Interviewer: An exposed tryptophan marks this site on the target, a 4'-phosphopantetheinyl transferase domain-containing protein from Amycolatopsis.

The target sequence is: MTTLVGVDALRVAELDLLARRGWFLKFLFSQEEIDDLATAGSVCLACRFAAKEAVLKMLRTCLSGSVPPAQIVLRRSGAGATSVELRGAASERARALGIERVDVSISCERGLVIAVALGTA

The starting nanobody is: QVQLVESGGGSVQAGGSLRLSCAASGYTLSRVTMGWFRQAPGKEREGVAALLTLFGRGYYADSVKGRFTVSLDNAKNTVYLQMNSLKPEDTALYYCAALIGRLQETLRPEEYNYWGQGTQVTVSA

Modelled complex:
Amino acid sequence: MTTLVGVDALRVAELDLLARRGWFLKFLFSQEEIDDLATAGSVCLACRFAAKEAVLKMLRTCLSGSVPPAQIVLRRSGAGATSVELRGAASERARALGIERVDVSISCERGLVIAVALGTA
Amino acid sequence: QVQLVESGGGSVQAGGSLRLSCAASGYTLSRVTMGWFRQAPGKEREGVAALLTLFGRGYYADSVKGRFTVSLDNAKNTVYLQMNSLKPEDTALYYCAALIGRLQETLRPEEYNYWGQGTQVTVSA
């Protein structure tokens, strides 16, 4: 039974200045995610950032590692939950770790974002 | 208590290289902006290089682009400034600084909240 956990926490304000940079958005997000973010506020951006960080930590790597964050694709499901699709190097790393399914949960209160990623076999 | 200690300064002839180190204690540098600054006698402190450590992304003053490289060794909690092709105008007291609490590409010294004591670099013609 394989279960891996990653957690990230940050203040929304930590990203306020980077959120305006094109390189930051293109580094972190796939094109379809950028299209979804076009109208998103700073809280939504911070939540997605935290979720990607949590997934990278669950995969035992980091933002500067070999798994491009854009390969961790976040989508809203029909129930308002966030679904995760792993592509390319992210998918390969999950398989190497025995992970078949990844779930994330994100909470934001008063400018603090917490994201938890759970990987299961 | 965040403390930053620079080392590696010294004298070198023009065209030479030096590597400055900035060892940090009291805080892990994995999620900060680190900056290198310099101040020549009678001049204002100026930004040389900055590193967004979480992303491994360096930002440089035009006067040093292609010659200087900033990097982090997470295991040693130490930031480096590799200075190549040194020129006499690079002569200055060099400072390491940290911006903690937000992530920002900046070479403006007033935005950094922690500072080292400095290490002297002298480049002779």

How do they meet?

Designer: Every structure and outcome here is computed, and none comes from a binding experiment. Numbering is sequential along each chain, with no antibody scheme. Target Trp23 adjoins a hydrophobic patch of Leu18, Phe24, Phe27, Phe49 and Leu63, which the binder covers with CDR2. In CDR1, Arg31 forms salt bridges with target Asp8 and Glu53, while CDR3 lies along target Glu14, Leu17, Leu18 and Arg21.

Interviewer: What does Glu105 to Arg do in CDR3?

Designer: It is predicted to impair binding severely. The glutamate forms a salt bridge with target Arg21 and a hydrogen bond to Trp23. The mutant cannot be placed reliably, plausibly because one positive charge now faces another.

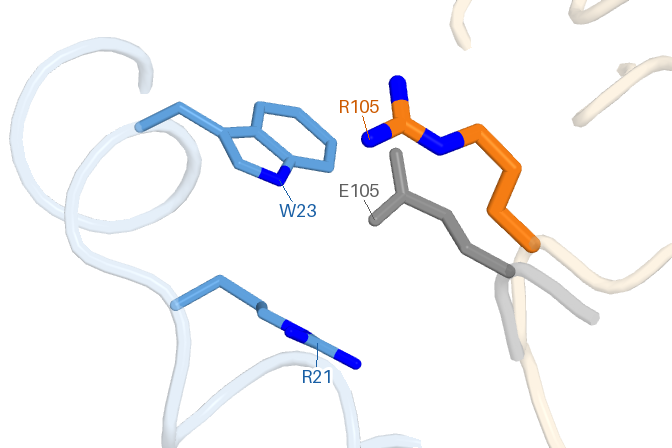
Binder Glu105 to Arg near target Arg21 and Trp23, with the old side chain gray, the new one orange and target residues blue. The close-ups each come from a single predicted structure, whose polar contacts are dashed; the description keeps to bonds found in a majority of the models.

Interviewer: And Leu52 to Phe, Leu54 to Tyr and Arg57 to Tyr, in CDR2?

Designer: This is expected to be a much weaker binder. Originally, Leu52 and Arg57 rest against target Trp23, and Leu54 against Phe49 and Leu63. No dependable complex emerges with the three rings. They may crowd the patch, but none can be blamed individually.

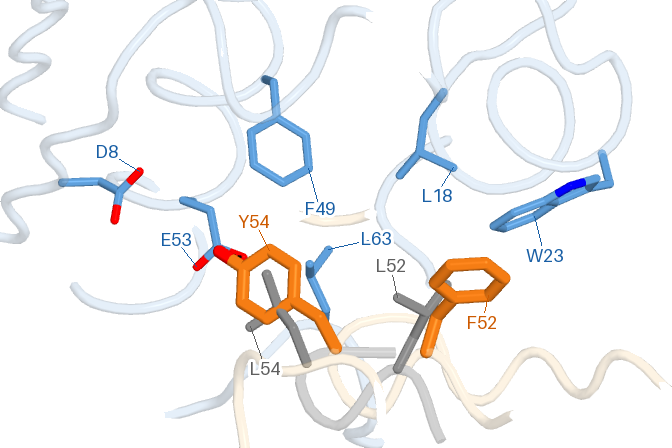
Binder Leu54 to Tyr and Leu52 to Phe, with target Leu18, Trp23, Phe49 and Leu63.

Interviewer: What about Leu54 to Phe?

Designer: That is predicted to improve binding, and the mutant becomes the incumbent, the design on which further mutations build. The ring keeps target Leu63 and trades Phe49 for Leu18, Phe24 and Phe27, though neighboring binder Phe55 gives up Leu18 and Phe24. A larger nonpolar side chain seems to suit this aromatic surface.

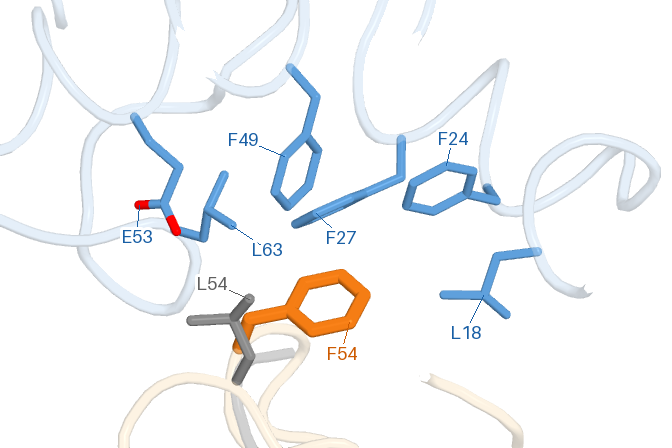
Binder Leu54 to Phe among target Leu18, Phe24, Phe27, Phe49 and Leu63.

Interviewer: Take Arg31 to Asn, Gly101 to Ser and Arg102 to Leu.

Designer: The combination is predicted to be very damaging. In the incumbent, Arg31 pairs with target Asp8 and Glu53 and hydrogen-bonds to the Ala9 backbone. In CDR3, Gly101 grazes target Glu14 and Arg102 leans on Leu17. The mutant's placement is uncertain. Losing the salt bridges is a likely cause, though it is not isolated here.

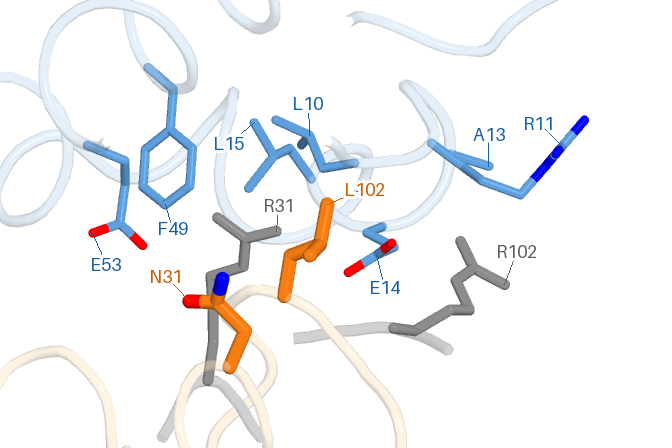
Binder Arg31 to Asn and Arg102 to Leu, overlaid on the earlier pose, with target Glu14, Phe49 and Glu53.

Interviewer: How does Gly101 to Tyr fare?

Designer: Much weaker binding is expected. Like the glycine, the tyrosine only skims target Glu14. Binder Arg31 gains a salt bridge to that glutamate, and Phe54 exchanges target Phe27 for Phe49. These contacts don't explain the loss; perhaps the loop needs glycine's flexibility.

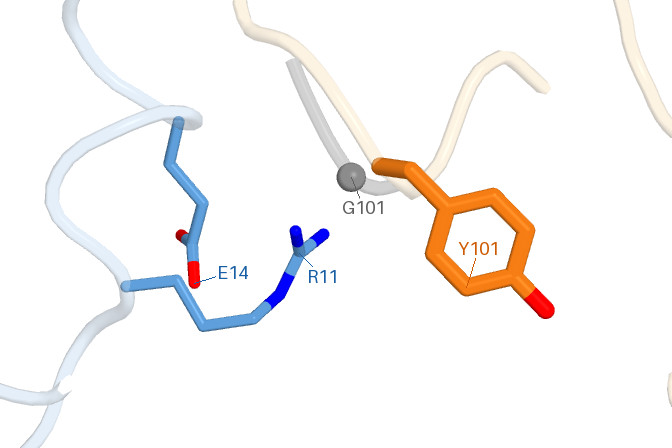
Binder Gly101 to Tyr beside target Arg11 and Glu14.

Interviewer: And Ser30 to Arg with Tyr59 to Trp?

Designer: The pair is predicted to be advantageous, and both mutations join the incumbent. Neither original residue touches the target consistently. Arg30, in CDR1, now forms a salt bridge with target Glu53 and lies against target Lys57, while Trp59 in CDR2 finds no lasting partner. Binder Phe54 shifts from target Leu18 and Phe24 toward Phe49, Glu53 and Pro69. The new charge pair may help, but the mutations' effects cannot be separated.

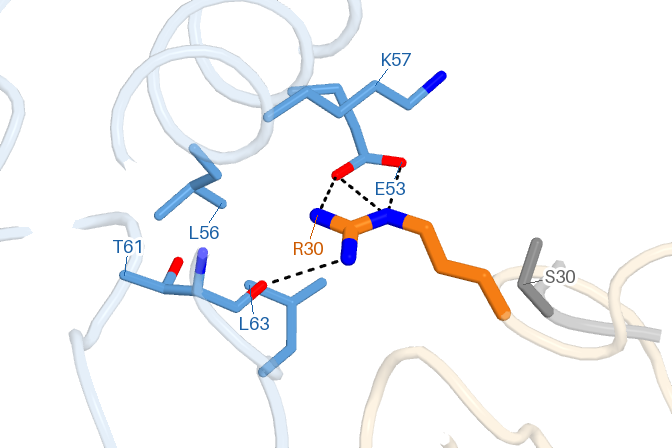
Binder Ser30 to Arg with target Glu53, Leu56 and Lys57.

Interviewer: What follows from Phe54 to Met, Arg57 to Glu and Leu103 to Gln?

Designer: They are predicted to impair binding greatly. Met54 reaches only target Phe49 and Leu63, where the ring spreads widely, and Glu57 abandons target Trp23. Binder Arg30 also loses its salt bridge. Gln103 preserves the leucine's backbone hydrogen bond to target Glu14 and its contact with Leu18, so suspicion falls more on CDR2.

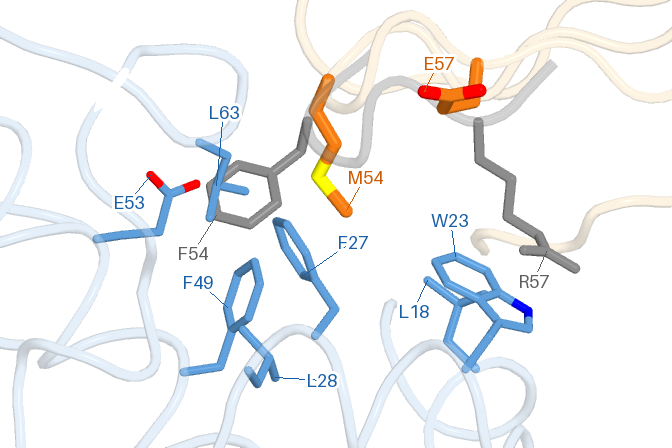
Binder Phe54 to Met and Arg57 to Glu, with target Trp23, Phe27, Phe49 and Leu63.

Interviewer: Consider Phe54 to Ser, Phe55 to Lys and Leu103 to Asn.

Designer: That mutant is expected to be a far weaker binder. The incumbent's two phenylalanines cover target Trp23, Phe24, Phe27, Leu28 and Phe49, and its Leu103 meets target Leu18. The replacements yield no trustworthy arrangement, probably because polar groups are costly to bury against a hydrophobic surface.

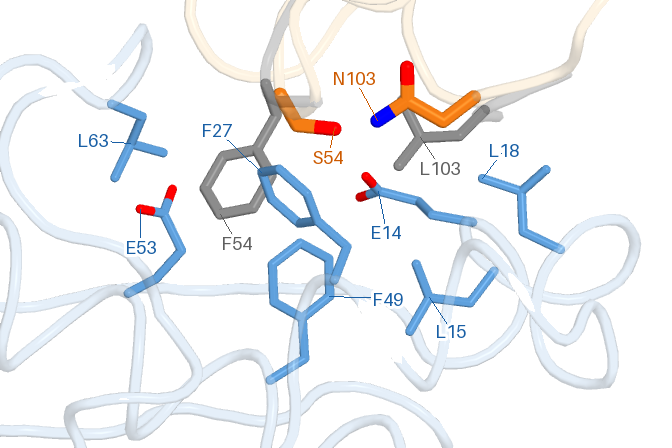
Binder Leu103 to Asn and Phe54 to Ser, overlaid on the earlier pose, with target Glu14, Leu18, Phe27 and Phe49.

Interviewer: What about Phe55 to Leu, Arg57 to Lys and Leu99 to Lys?

Designer: Together they are predicted to improve binding, giving a new incumbent. Leu55 retains target Trp23, Phe24 and Phe27, swapping Leu28 and Phe49 for Leu63. Binder Lys57 stays against Trp23, now joined by Trp59, while Lys99 in CDR3, like the leucine, has no stable contact. The loop may fit better around the target tryptophan, but no single mutation can take the credit.

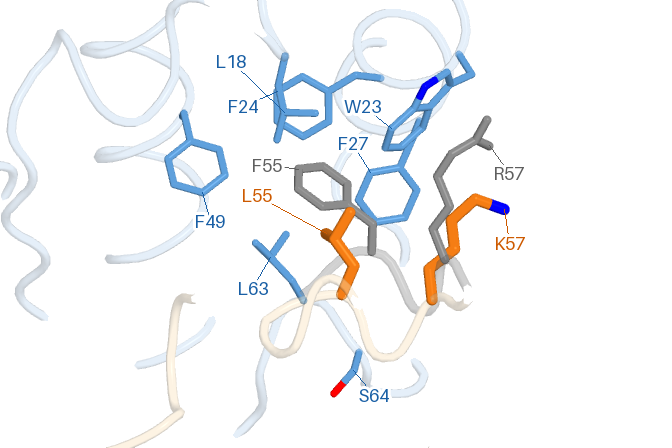
Binder Phe55 to Leu and Arg57 to Lys, with target Trp23, Phe24, Phe27 and Leu63.

Interviewer: And Leu103 to Tyr?

Designer: It is predicted to be tolerated, without clear gain, so the incumbent stays. The backbone hydrogen bond to target Glu14 and the Leu18 contact persist. Tyrosine adds another hydrogen bond to Glu14 and touches Leu15, so extra contacts need not strengthen predicted binding.

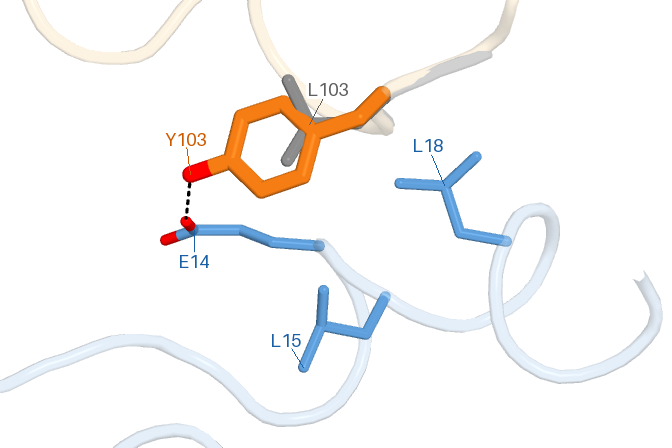
Binder Leu103 to Tyr beside target Glu14, Leu15 and Leu18.

Interviewer: How do Arg31 to Val and Leu52 to Val compare?

Designer: They are predicted to be highly damaging, leaving no credible binding geometry. Valine cannot reproduce Arg31's salt bridges to target Asp8 and Glu53, and it may be too short to replace Leu52 against target Leu18 and Trp23. Either loss could matter.

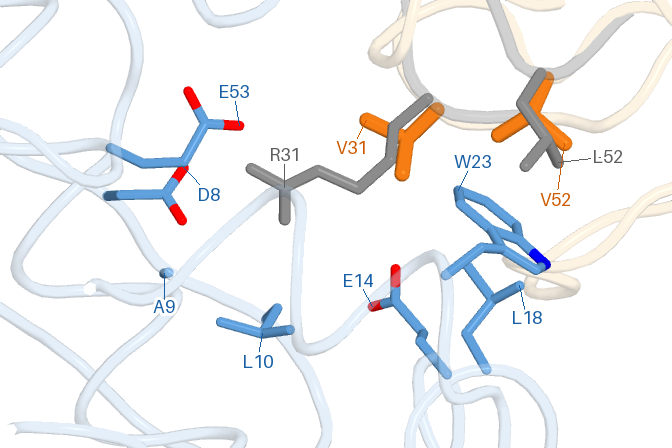
Binder Arg31 to Val and Leu52 to Val, overlaid on the earlier pose, with target Asp8, Leu18, Trp23 and Glu53.

Interviewer: What does Leu55 to Tyr do?

Designer: Predicted binding is about the same, and leucine remains. Tyrosine holds target Trp23 and Phe27 but releases Phe24 and Leu63, and binder Lys57 leaves Trp23. Possibly in compensation, binder Phe54 regains target Phe27, and Arg31 picks up target Glu14 and Phe49.

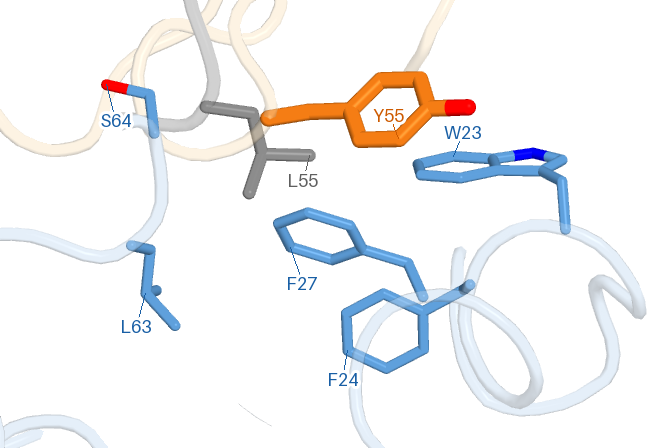
Binder Leu55 to Tyr with target Trp23, Phe24, Phe27 and Leu63.

Interviewer: And Leu52 to Phe, Leu55 to His and Lys57 to Arg?

Designer: A much weaker binder is expected. All three incumbent residues touch target Trp23, and the mutant has no well-defined placement. Arginine at 57 is already accommodated in earlier incumbents, so bulk at 52 or polarity at 55 seems the likelier problem.

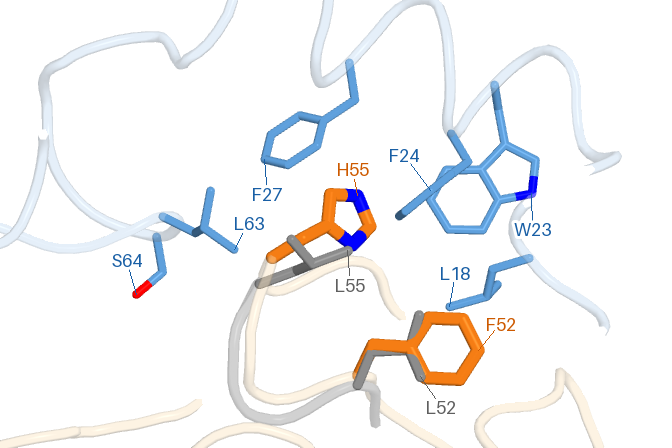
Binder Leu55 to His and Leu52 to Phe, with target Leu18, Trp23, Phe24 and Phe27.

Interviewer: How about Leu55 to Ile?

Designer: The mutation is predicted to be neutral, and the incumbent stands. Isoleucine loses target Phe24 but keeps Trp23, Phe27 and Leu63, suggesting that hydrophobic coverage matters more here than exact shape.

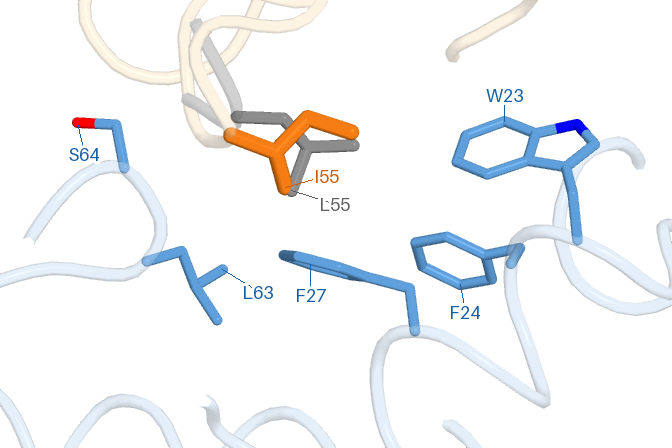
Binder Leu55 to Ile with target Trp23, Phe24, Phe27 and Leu63.

Interviewer: And Arg31 to Ile?

Designer: On its own, it is predicted to impair binding severely, and no convincing complex forms. Isoleucine's side chain can neither pair with target Asp8 and Glu53 nor hydrogen-bond to the Ala9 backbone. This isolates the arginine's importance, and its loss could also account for the combinations carrying Asn31 or Val31.

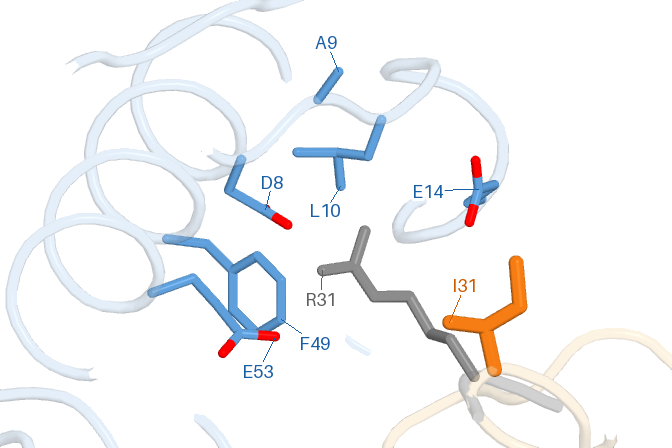
Binder Arg31 to Ile, overlaid on the earlier pose, with target Asp8, Ala9 and Glu53.

Interviewer: Which design comes out best overall?

Designer: The one carrying Ser30 to Arg, Leu54 to Phe, Phe55 to Leu, Arg57 to Lys, Tyr59 to Trp and Leu99 to Lys. It is expected to be a far stronger binder than the start, with a confidently modelled interface.

Its sequence is: QVQLVESGGGSVQAGGSLRLSCAASGYTLRRVTMGWFRQAPGKEREGVAALLTFLGKGWYADSVKGRFTVSLDNAKNTVYLQMNSLKPEDTALYYCAAKIGRLQETLRPEEYNYWGQGTQVTVSA

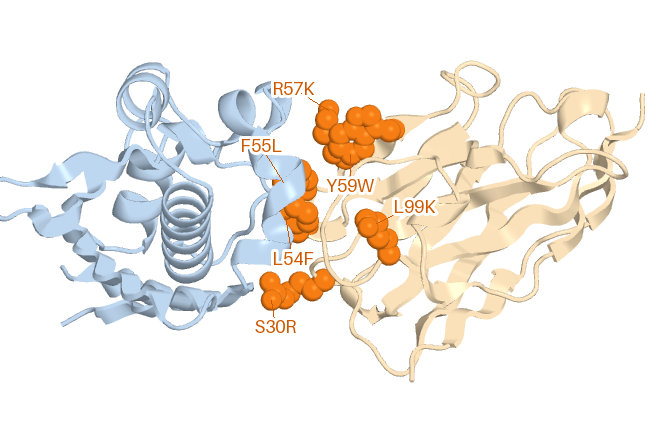
The final complex, with the target pale blue, the binder pale orange and side chains that differ from the start as orange spheres.

Interviewer: So what does this target want from a binder?

Designer: The predictions favor a hydrophobic center flanked by complementary charges. Binder Arg31 faces target Asp8 and Glu53, while binder Glu105 faces target Arg21 and Trp23. Between them, CDR2 does best with phenylalanine at 54 and a largely nonpolar residue at 55, whether leucine, isoleucine or tyrosine. Its Leu52, Lys57 and Trp59 gather around the target tryptophan, though their separate contributions are unresolved. Binder position 103 supplies a backbone hydrogen bond and accepts leucine or tyrosine.

The predictions argue against replacing Arg31, reversing the charge at 105 or putting a large ring at 101. Less certainly, since the evidence comes from combined mutations, they also disfavor phenylalanine at 52 and strongly polar side chains at 54 and 55.